# Side-chain changes in a minibinder against a Streptomyces DUF4279 protein

The surface covered on the target, a DUF4279 domain-containing protein from Streptomyces, comprised strands bearing tyrosines and charged side chains, an arginine-bearing loop and the N-terminal tail. An 84-residue minibinder lay across all three. Every structure and binding outcome here was computed, and none was measured.

Target sequence: MAVVPPSTEGRCGVGAFRMYLRVVSPSLRPDEISRRLGVEPDESTAVGWRRHPQATPRSHATWIRHVRTADDDARPEDLEPVVVGWGAGFAEALGRLAASGEAGVHLEIVQEIDDLEDPQQKGIFLGPHLMAWMGAAGAVLDIDQYVYHECGDAPEGAGRAPSG

Starting binder: MARIRPILRQSGVLADASPDGKEYTLQIPVHGRGVLEDDVLDFVDDLFPDVKDYTVKIDYGRRVAIIKLKIPVSLEELIRRLRR

Modelled complex:
């Protein structure tokens, strides 16, 4: 058995905080999810999708809506009003999908930290309005944090942004 | 798309080669229950687009993705791909 040690190569640049809504379903088509929600996704894939002809077909549809502001360097507190601004009706529609078991509803947070000594890169703040919205949506909060230790040319997932 | 993106930059991967050198079992740390098997498939398809025969499973109790690959490459080449 070999242990592959973690890479010490880091991303050159600034820390990043991203948020997106991911709806996953083993049974619903993306256009049916859109119809139920009244909103078109930023990205979607259907059950059976293959990344290339020889790839394993996916078992779930995915339906993704990004949380965007005018600036790409948004902070957590800037993104909460965007999600809450999607409205209670949208949350309730998501909640019905989750409660019926037809879909999982995930609010995804991805945090990339390139300077552990910078406290401004590490904080996460979630206010009560966002928490209430997530409760109504039946959403799980999923946080994925990445720490990079040094500057270097590291591949971004070119052409594969998480949720567009 | 959500994906297992640069997991390898923060944590180690365990790789166990079969005696004949034709298969590998990878154990890749995942952050938690928000990772789906389809996300692990995306990871495999990105790093090993030439592999036709693989399986994935997530052991949520141990928080690892278990990937079995039938790939006839040296351990050195496997490590090179995992580090990118």
């Amino acid at each position: 058995m070999a242990v592959v040690p973690p890479s010490t190569e880091g991303r050159c640049g600034v820390g990043a905080f991203r948020m997106y809504l991911r709806v996953v379903s083993p049974s619903l088509r993306p256009d049916e999810i859109s119809r139920r929600l009244g909103v078109e996704p930023d990205e979607s894939t259907a059950v059976g999708w293959r990344r290339h002809p020889q790839a394993t077909p996916r078992s779930h549809a995915t339906w993704i809506r990004h949380v965007r502001t005018a600036d790409d360097d948004a902070r957590p507190e800037d993104l909460e009003p965007v999600v809450v601004g999607w409205g209670a009706g949208f949350a309730e529609a998501l909640g019905r999908l989750a409660a019926s078991g037809e879909a999982g509803v995930h609010l995804e947070i991805v945090q990339e930290i390139d300077d552990l000594e910078d406290p401004q890169q590490k904080g996460i703040f979630l206010g009560p309005h966002l928490m209430a919205w997530m409760g109504a949506a039946g959403a799980v909060l999923d946080i994925d944090q990445y720490v990079y230790h040094e500057c270097g040319d590291a591949p971004e997932g070119a052409g594969r942004a998480p949720s567009g | 798309m959500a994906r297992i993106r640069p997991i390898l930059r923060q944590s180690g991967v365990l790789a166990d080669a079969s005696p004949d050198g034709k298969e590998y079992t990878l154990q890749i740390p995942v952050h938690g229950r928000g990772v789906l098997e389809d996300d692990v498939l995306d990871f495999v398809d990105d790093l090993f687009p030439d592999v036709k025969d693989y399986t994935v499973k997530i052991d949520y109790g141990r928080r690892v993705a278990i990937i079995k690959l039938k790939i006839p490459v040296s351990l050195e080449e496997l490590i090179r791909r995992l580090r990118r």

Each mutant was built on and compared with the reference, the best design up to that point.

## G34E, D39I and D42A

In the binder, the loop backbone of Gly34 hydrogen-bonded to target Arg22, while Asp39 and Asp42 on helix 2 formed salt bridges with target Arg22 and Arg58, respectively. These changes in the binder greatly weakened predicted binding. The mutant could not be placed reliably. Removing carboxylates that faced arginines was a likely cause, although no change was tested alone.

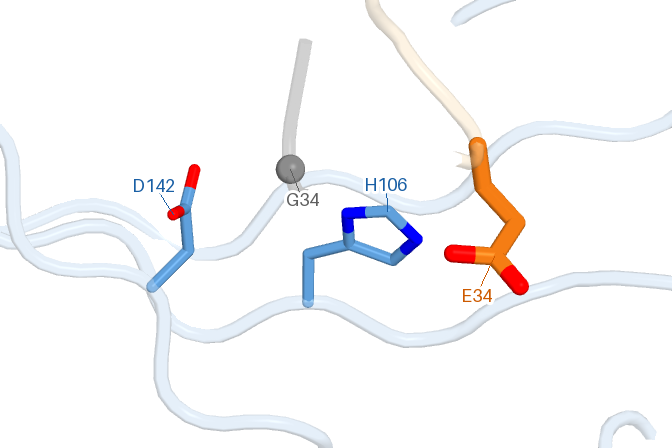
G34E laid onto the reference pose, with the old residue gray, the new one orange, and target His106 and Asp142 blue. Here and below, any dashes link polar atoms that lie close in one sampled model; the description keeps to bonds found in a majority of the models.

## V13F and L36K

Binder Val13 paired backbone to backbone with target Val4, and Leu36, in another loop, rested on target Arg22 and Val24. V13F with L36K was predicted to weaken binding severely. No dependable pose emerged. A lysine would plausibly be unwelcome beside an arginine and a valine, and phenylalanine may have crowded the tail.

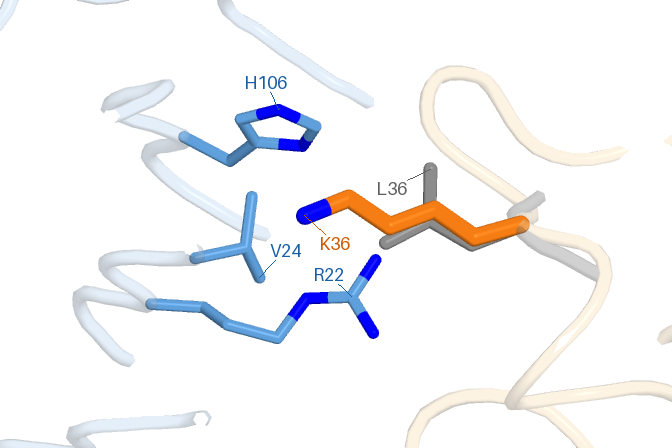
L36K laid onto the reference pose, with target Arg22, Val24 and His106.

## D38N and L75Y

Binder Asp38, on helix 2, lay against target Arg58 and hydrogen-bonded to Ser59 and His60; Leu75, on helix 3, touched target Ala2. The model output for this pair was essentially unaltered binding, and the reference stayed.

Asn38 lost the bonds to target Ser59 but kept the other contacts, and Tyr75 only grazed the tail. The pose shifted, bringing binder Arg5 into salt bridges with target Glu108 and Asp142, but also near the like charge of Arg22. Gains and losses may have cancelled.

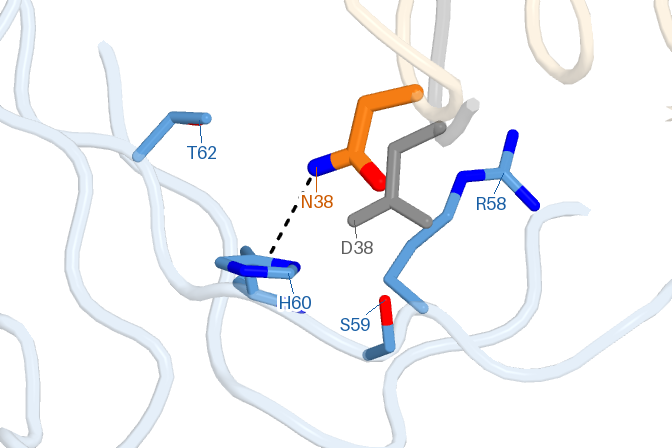
D38N with target Arg58, Ser59, His60 and Thr62.

## I7K, A15M and D45S

Binder Ile7, on helix 1, leaned on target Tyr146, and Ala15, on strand 1, paired with the backbone of target Ala2. Asp45, on helix 2, touched target Arg51 and formed a salt bridge with Arg58. Together these changes sharply lowered predicted affinity.

Lys7 still reached the tyrosine, but Met15 had no lasting contact and Ser45 lost the bridge. In the shifted pose, binder Leu8 and Asp16 also released the tail. Loosening tail and loop together probably explained the drop.

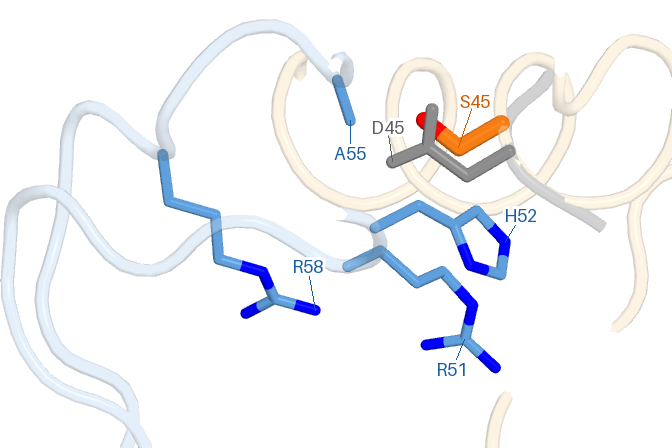
D45S with target Arg51, His52, Ala55 and Arg58.

## A2S and P6M

Near the binder's N-terminus, Ala2 touched target Tyr20, and Pro6 on helix 1 sat against target Tyr146 and Tyr148. A2S and P6M in the binder weakened computed binding. Ser2 found no regular partner, while Met6 lay on target Glu112 and Tyr146. Binder Arg9 also left target Tyr148, and a new salt bridge from binder Arg3 to target Asp144 apparently did not repay the reduced tyrosine coverage.

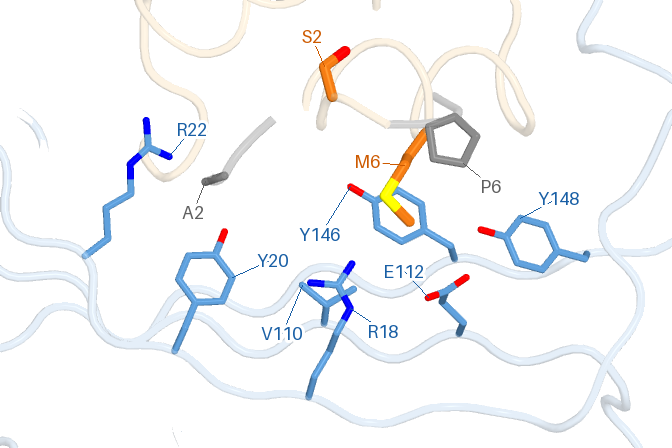
P6M and A2S with target residues including Tyr20, Glu112, Tyr146 and Tyr148.

## I7V and S11R

Binder Ile7 lay against target Tyr146, and the loop residue Ser11 just brushed target Pro6. I7V with S11R strengthened predicted binding, and this mutant became the reference.

The contacts did not explain the gain. Val7 only skimmed the tyrosine, and Arg11 hardly met the proline. Binder Gly34 lost its hydrogen bond to target Arg22, and binder Leu36 came off the same arginine.

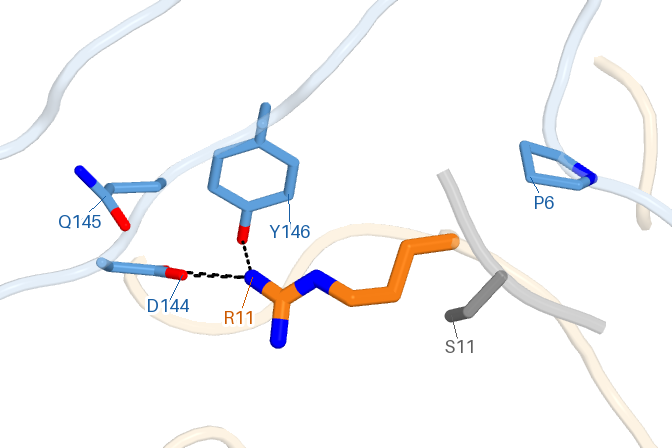
S11R, with the old binder laid onto the new pose, beside target Pro6, Asp144, Gln145 and Tyr146.

## G34R and D42K

Binder Gly34 now lay at the fringe of the target's strands, while Asp42 retained its salt bridge with target Arg58. The model returned badly impaired binding for G34R with D42K. The pose was too uncertain to read. Lysine facing arginine would be expected to repel, but both mutants that changed binder Asp42 also replaced Gly34, so a need for glycine's small size or flexibility was equally possible.

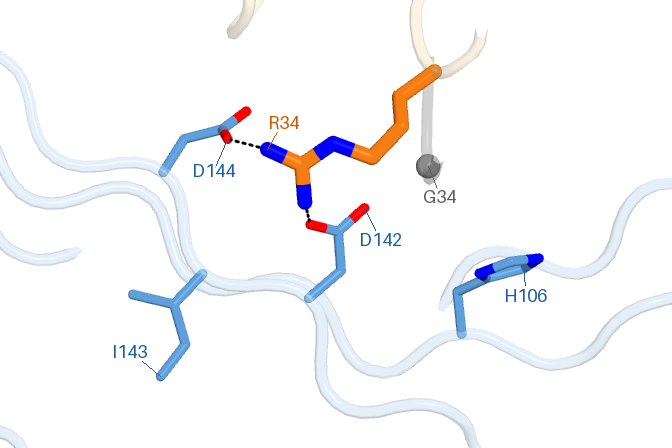
G34R with target His106, Asp142, Ile143 and Asp144.

## A2E and I79V

Binder Ala2 had no persistent contact in this reference, and Ile79, on helix 3, pressed on target Val4. This pair reduced predicted affinity. Glu2 remained unengaged and Val79 still met the same valine, so the contacts offered no clear reason. The shorter side chain may have covered the tail less fully.

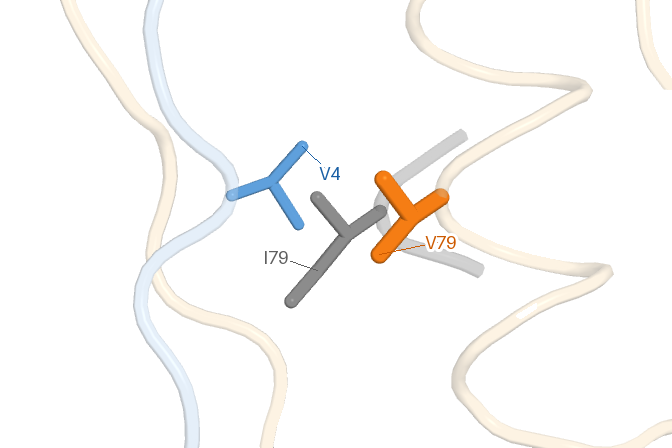
I79V with target Val4.

## A15I and L41I

Binder Ala15 paired with the backbone of target Ala2, and Leu41, on helix 2, lay on target Thr56 and Arg58. These two isoleucines in the binder weakened modelled binding.

Ile41 kept the same partners. Ile15 lost the backbone bond and touched target Val4, which binder Ile79 and Leu82 no longer reached; binder Asp46 also stopped leaning on target Arg51. Extra bulk at position 15 may have displaced the tail, consistent with the same bond being lost in the methionine mutant.

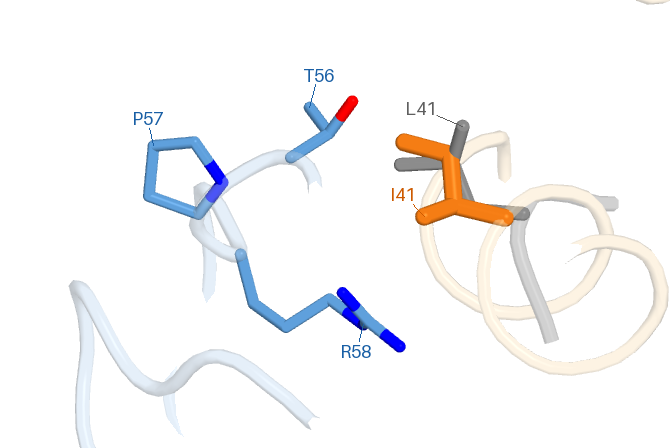
L41I with target Thr56, Pro57 and Arg58.

## Q10V and Y54F

The binder's loop residue Gln10 only brushed target Pro6 in this reference, while Tyr54, on strand 3, hydrogen-bonded to target Thr56. Q10V with Y54F was predicted to weaken binding greatly. Neither new residue held a contact, and binder Ile79 left target Val4. Phenylalanine lacks the hydroxyl that probably made the bond to threonine, though its effect could not be separated from that of Q10V.

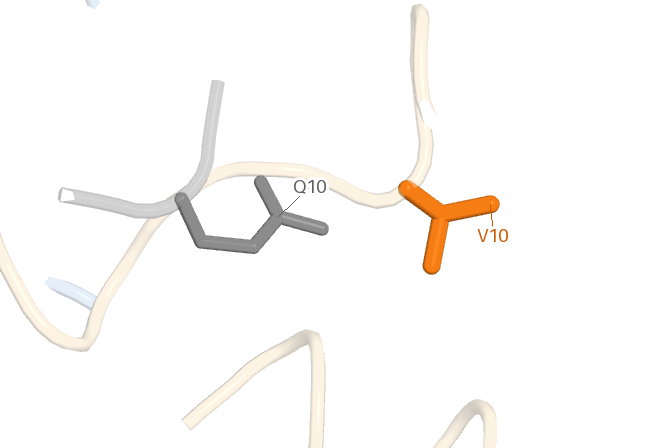
Q10V, with the old binder laid onto the new pose and no target residue near enough to draw.

## D45L and R83P

Binder Asp45 touched target Arg51 and paired with Arg58. Arg83, ending helix 3, lay on target Pro5 and bonded through its backbone to Ser7. The model output here was strongly impaired binding.

Leu45 rested on target Arg51 and His52 without a salt bridge, and Pro83 disengaged. Binder Leu41, Asp46 and Lys52 lost packing against the target loop, although new contacts formed on the strands. Both the missing charge and proline's tendency to disrupt helices could have contributed.

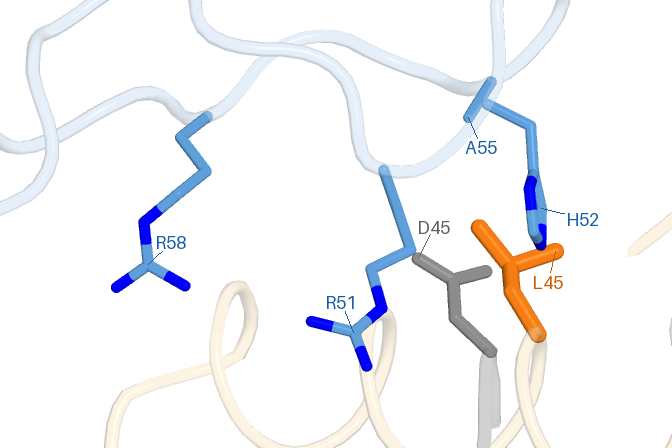
D45L with target Arg51, His52, Ala55 and Arg58.

## A2L, R3V and L75V

Binder Ala2 and Arg3 had no stable partners, whereas Leu75 touched target Ala2. This combination lowered the expected affinity. Leu2 and Val3 made only glancing contacts, and Val75 no longer held the tail. Shortening position 75 probably gave up packing that nothing replaced.

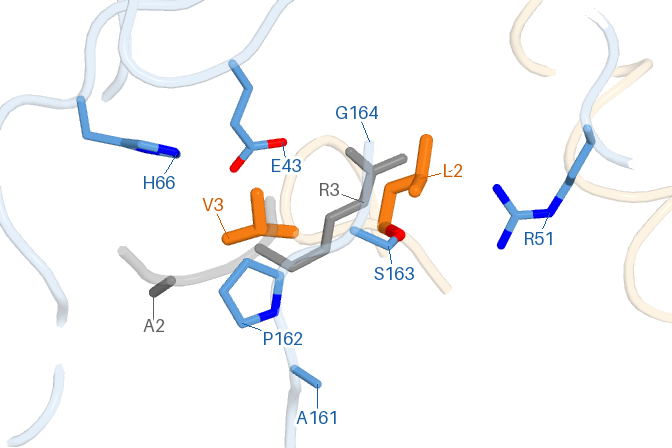
R3V and A2L with target Glu43, Arg51, His66 and Ala161 through Gly164.

## L14I, I79L and R83K

All three binder residues faced the target's tail: Leu14, on strand 1, met Val3; Ile79 met Val4; and Arg83 met Pro5 and Ser7. These changes in the binder strengthened predicted binding, and were carried into the new reference.

Ile14 now lay on target Met1, Leu79 spanned target Val4 and Pro5, and Lys83 only skimmed the tail. Binder Gln10 gained packing on target Tyr148. The reshaped hydrophobic side chains may have fitted the tail better, but none could be credited individually.

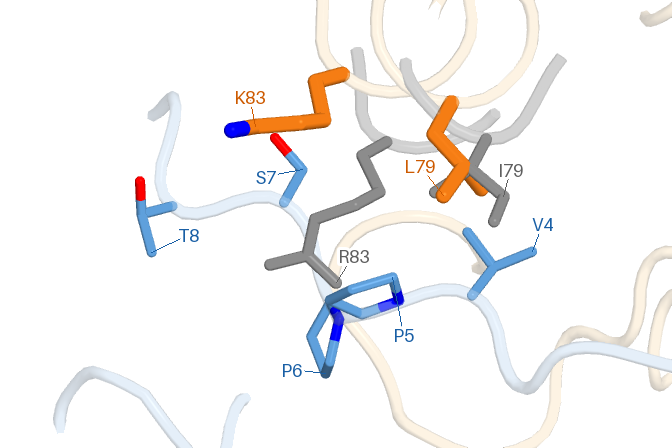
R83K and I79L with target Val4, Pro5, Pro6, Ser7 and Thr8.

## P6K and D38N

Binder Pro6 sat on target Tyr146, and Asp38 engaged target Arg58, Ser59 and His60. P6K with D38N weakened computed binding.

Lys6 kept the tyrosine, reached target Val110 and formed a salt bridge with Glu112, while binder Arg3 gained one with target Asp144. Asn38 again lost target Ser59. Since D38N had appeared in a neutral mutant and P6M in a poorer one, losing the rigid proline was the likelier cost, though that remained an inference.

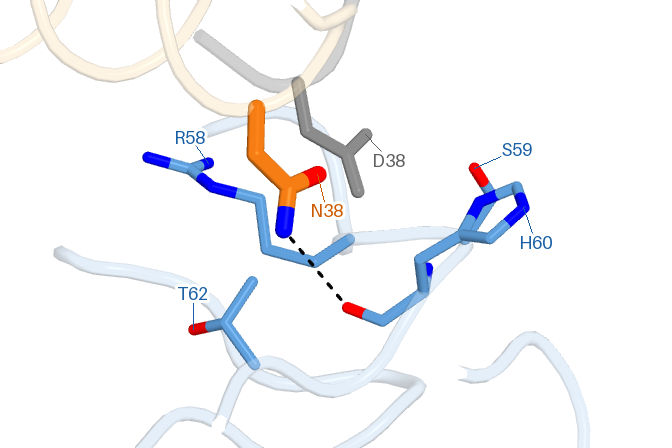
D38N beside target Arg58, Ser59, His60 and Thr62.

## P6I, R9F and D16R

On binder helix 1, Pro6 touched target Tyr146, while Arg9 hydrogen-bonded to the backbone of target Glu9 and Arg11 and lay on Gly10 and Tyr148. Binder Asp16, on strand 1, held target Met1. For these changes the model gave severely impaired binding.

None of the new residues kept a contact, and the shifted pose pulled binder Gln10 off target Tyr146 and Val147. Phenylalanine cannot supply arginine's side-chain hydrogen bonds, and reversing the charge beside the target's N-terminus may have added to the loss.

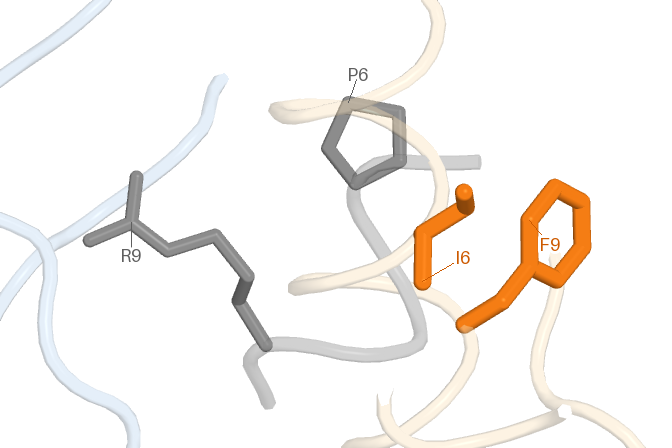
R9F and P6I, with the old binder laid onto the new pose and no target residue near enough to draw.

## V7T, R9S and V13I

Binder Val7 grazed target Tyr146, Arg9 linked the tail with target Tyr148, and Val13 held target Val4 through backbone pairing and packing. This set cut predicted affinity steeply.

Thr7 still grazed the tyrosine, but Ser9 and Ile13 disengaged, and the pose shifted, costing binder Arg3 and Pro6 contacts on the strands. Serine was probably too short to replace arginine, and position 13 may have had little room for anything larger than valine.

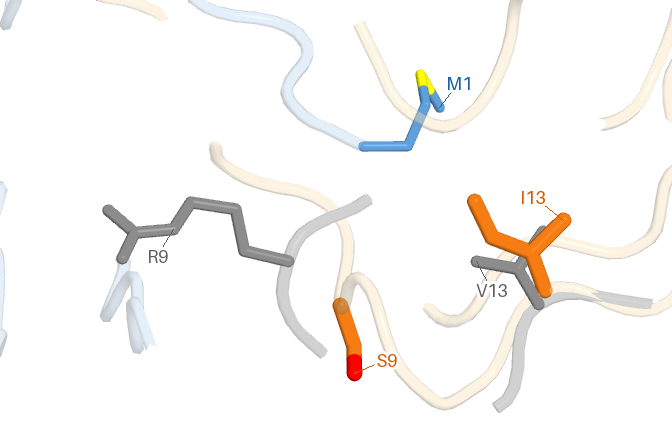
R9S and V13I, with the old binder laid onto the new pose, beside target Met1.

## The design carrying I7V, S11R, L14I, I79L and R83K

The best design combined these five changes. It was predicted to bind far better than the start, with a confidently modelled interface. In that model, binder Arg11 lay on target His149 and formed a salt bridge with Asp153, a possible benefit of S11R not seen when it was introduced.

Final binder: MARIRPVLRQRGVIADASPDGKEYTLQIPVHGRGVLEDDVLDFVDDLFPDVKDYTVKIDYGRRVAIIKLKIPVSLEELLRRLKR

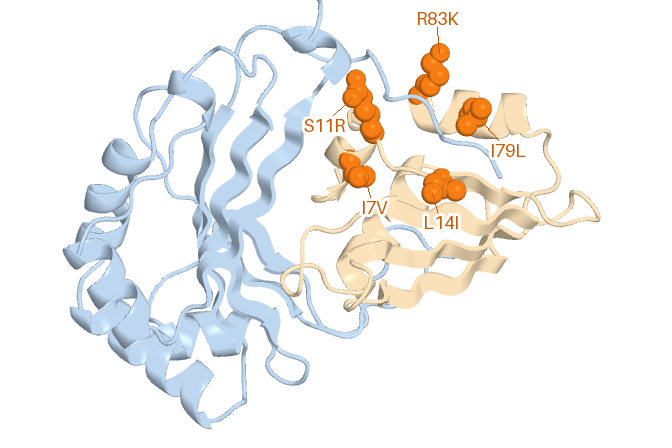
The whole final complex, with the target pale blue, the binder pale orange and side chains that differ from the start as orange spheres.

The predictions favored an acidic binder helix 2, with Asp39 facing target Arg22, Asp42 and Asp45 facing Arg58, and Asp46 facing Arg51. Along the target's tail they favored backbone pairing through binder Leu8, Val13 and a small Ala15, supported by Asp16 and aliphatic side chains at 14, 75, 79 and 82. Around target Tyr146 and Tyr148 they favored binder Pro6, a long hydrogen-bond donor in Arg9, and Gln10. Binder Arg3 and His31 supplied partners for the strands' acidic residues.

Because changes always came in groups, the cautions for single positions remained tentative. The predictions disfavored removing the binder's acids at 39, 42 and 45, enlarging 13 or 15, shortening 75 or 79, placing a charge at 34 or 36 or proline at 83, and replacing Pro6, Arg9, Gln10 or Tyr54.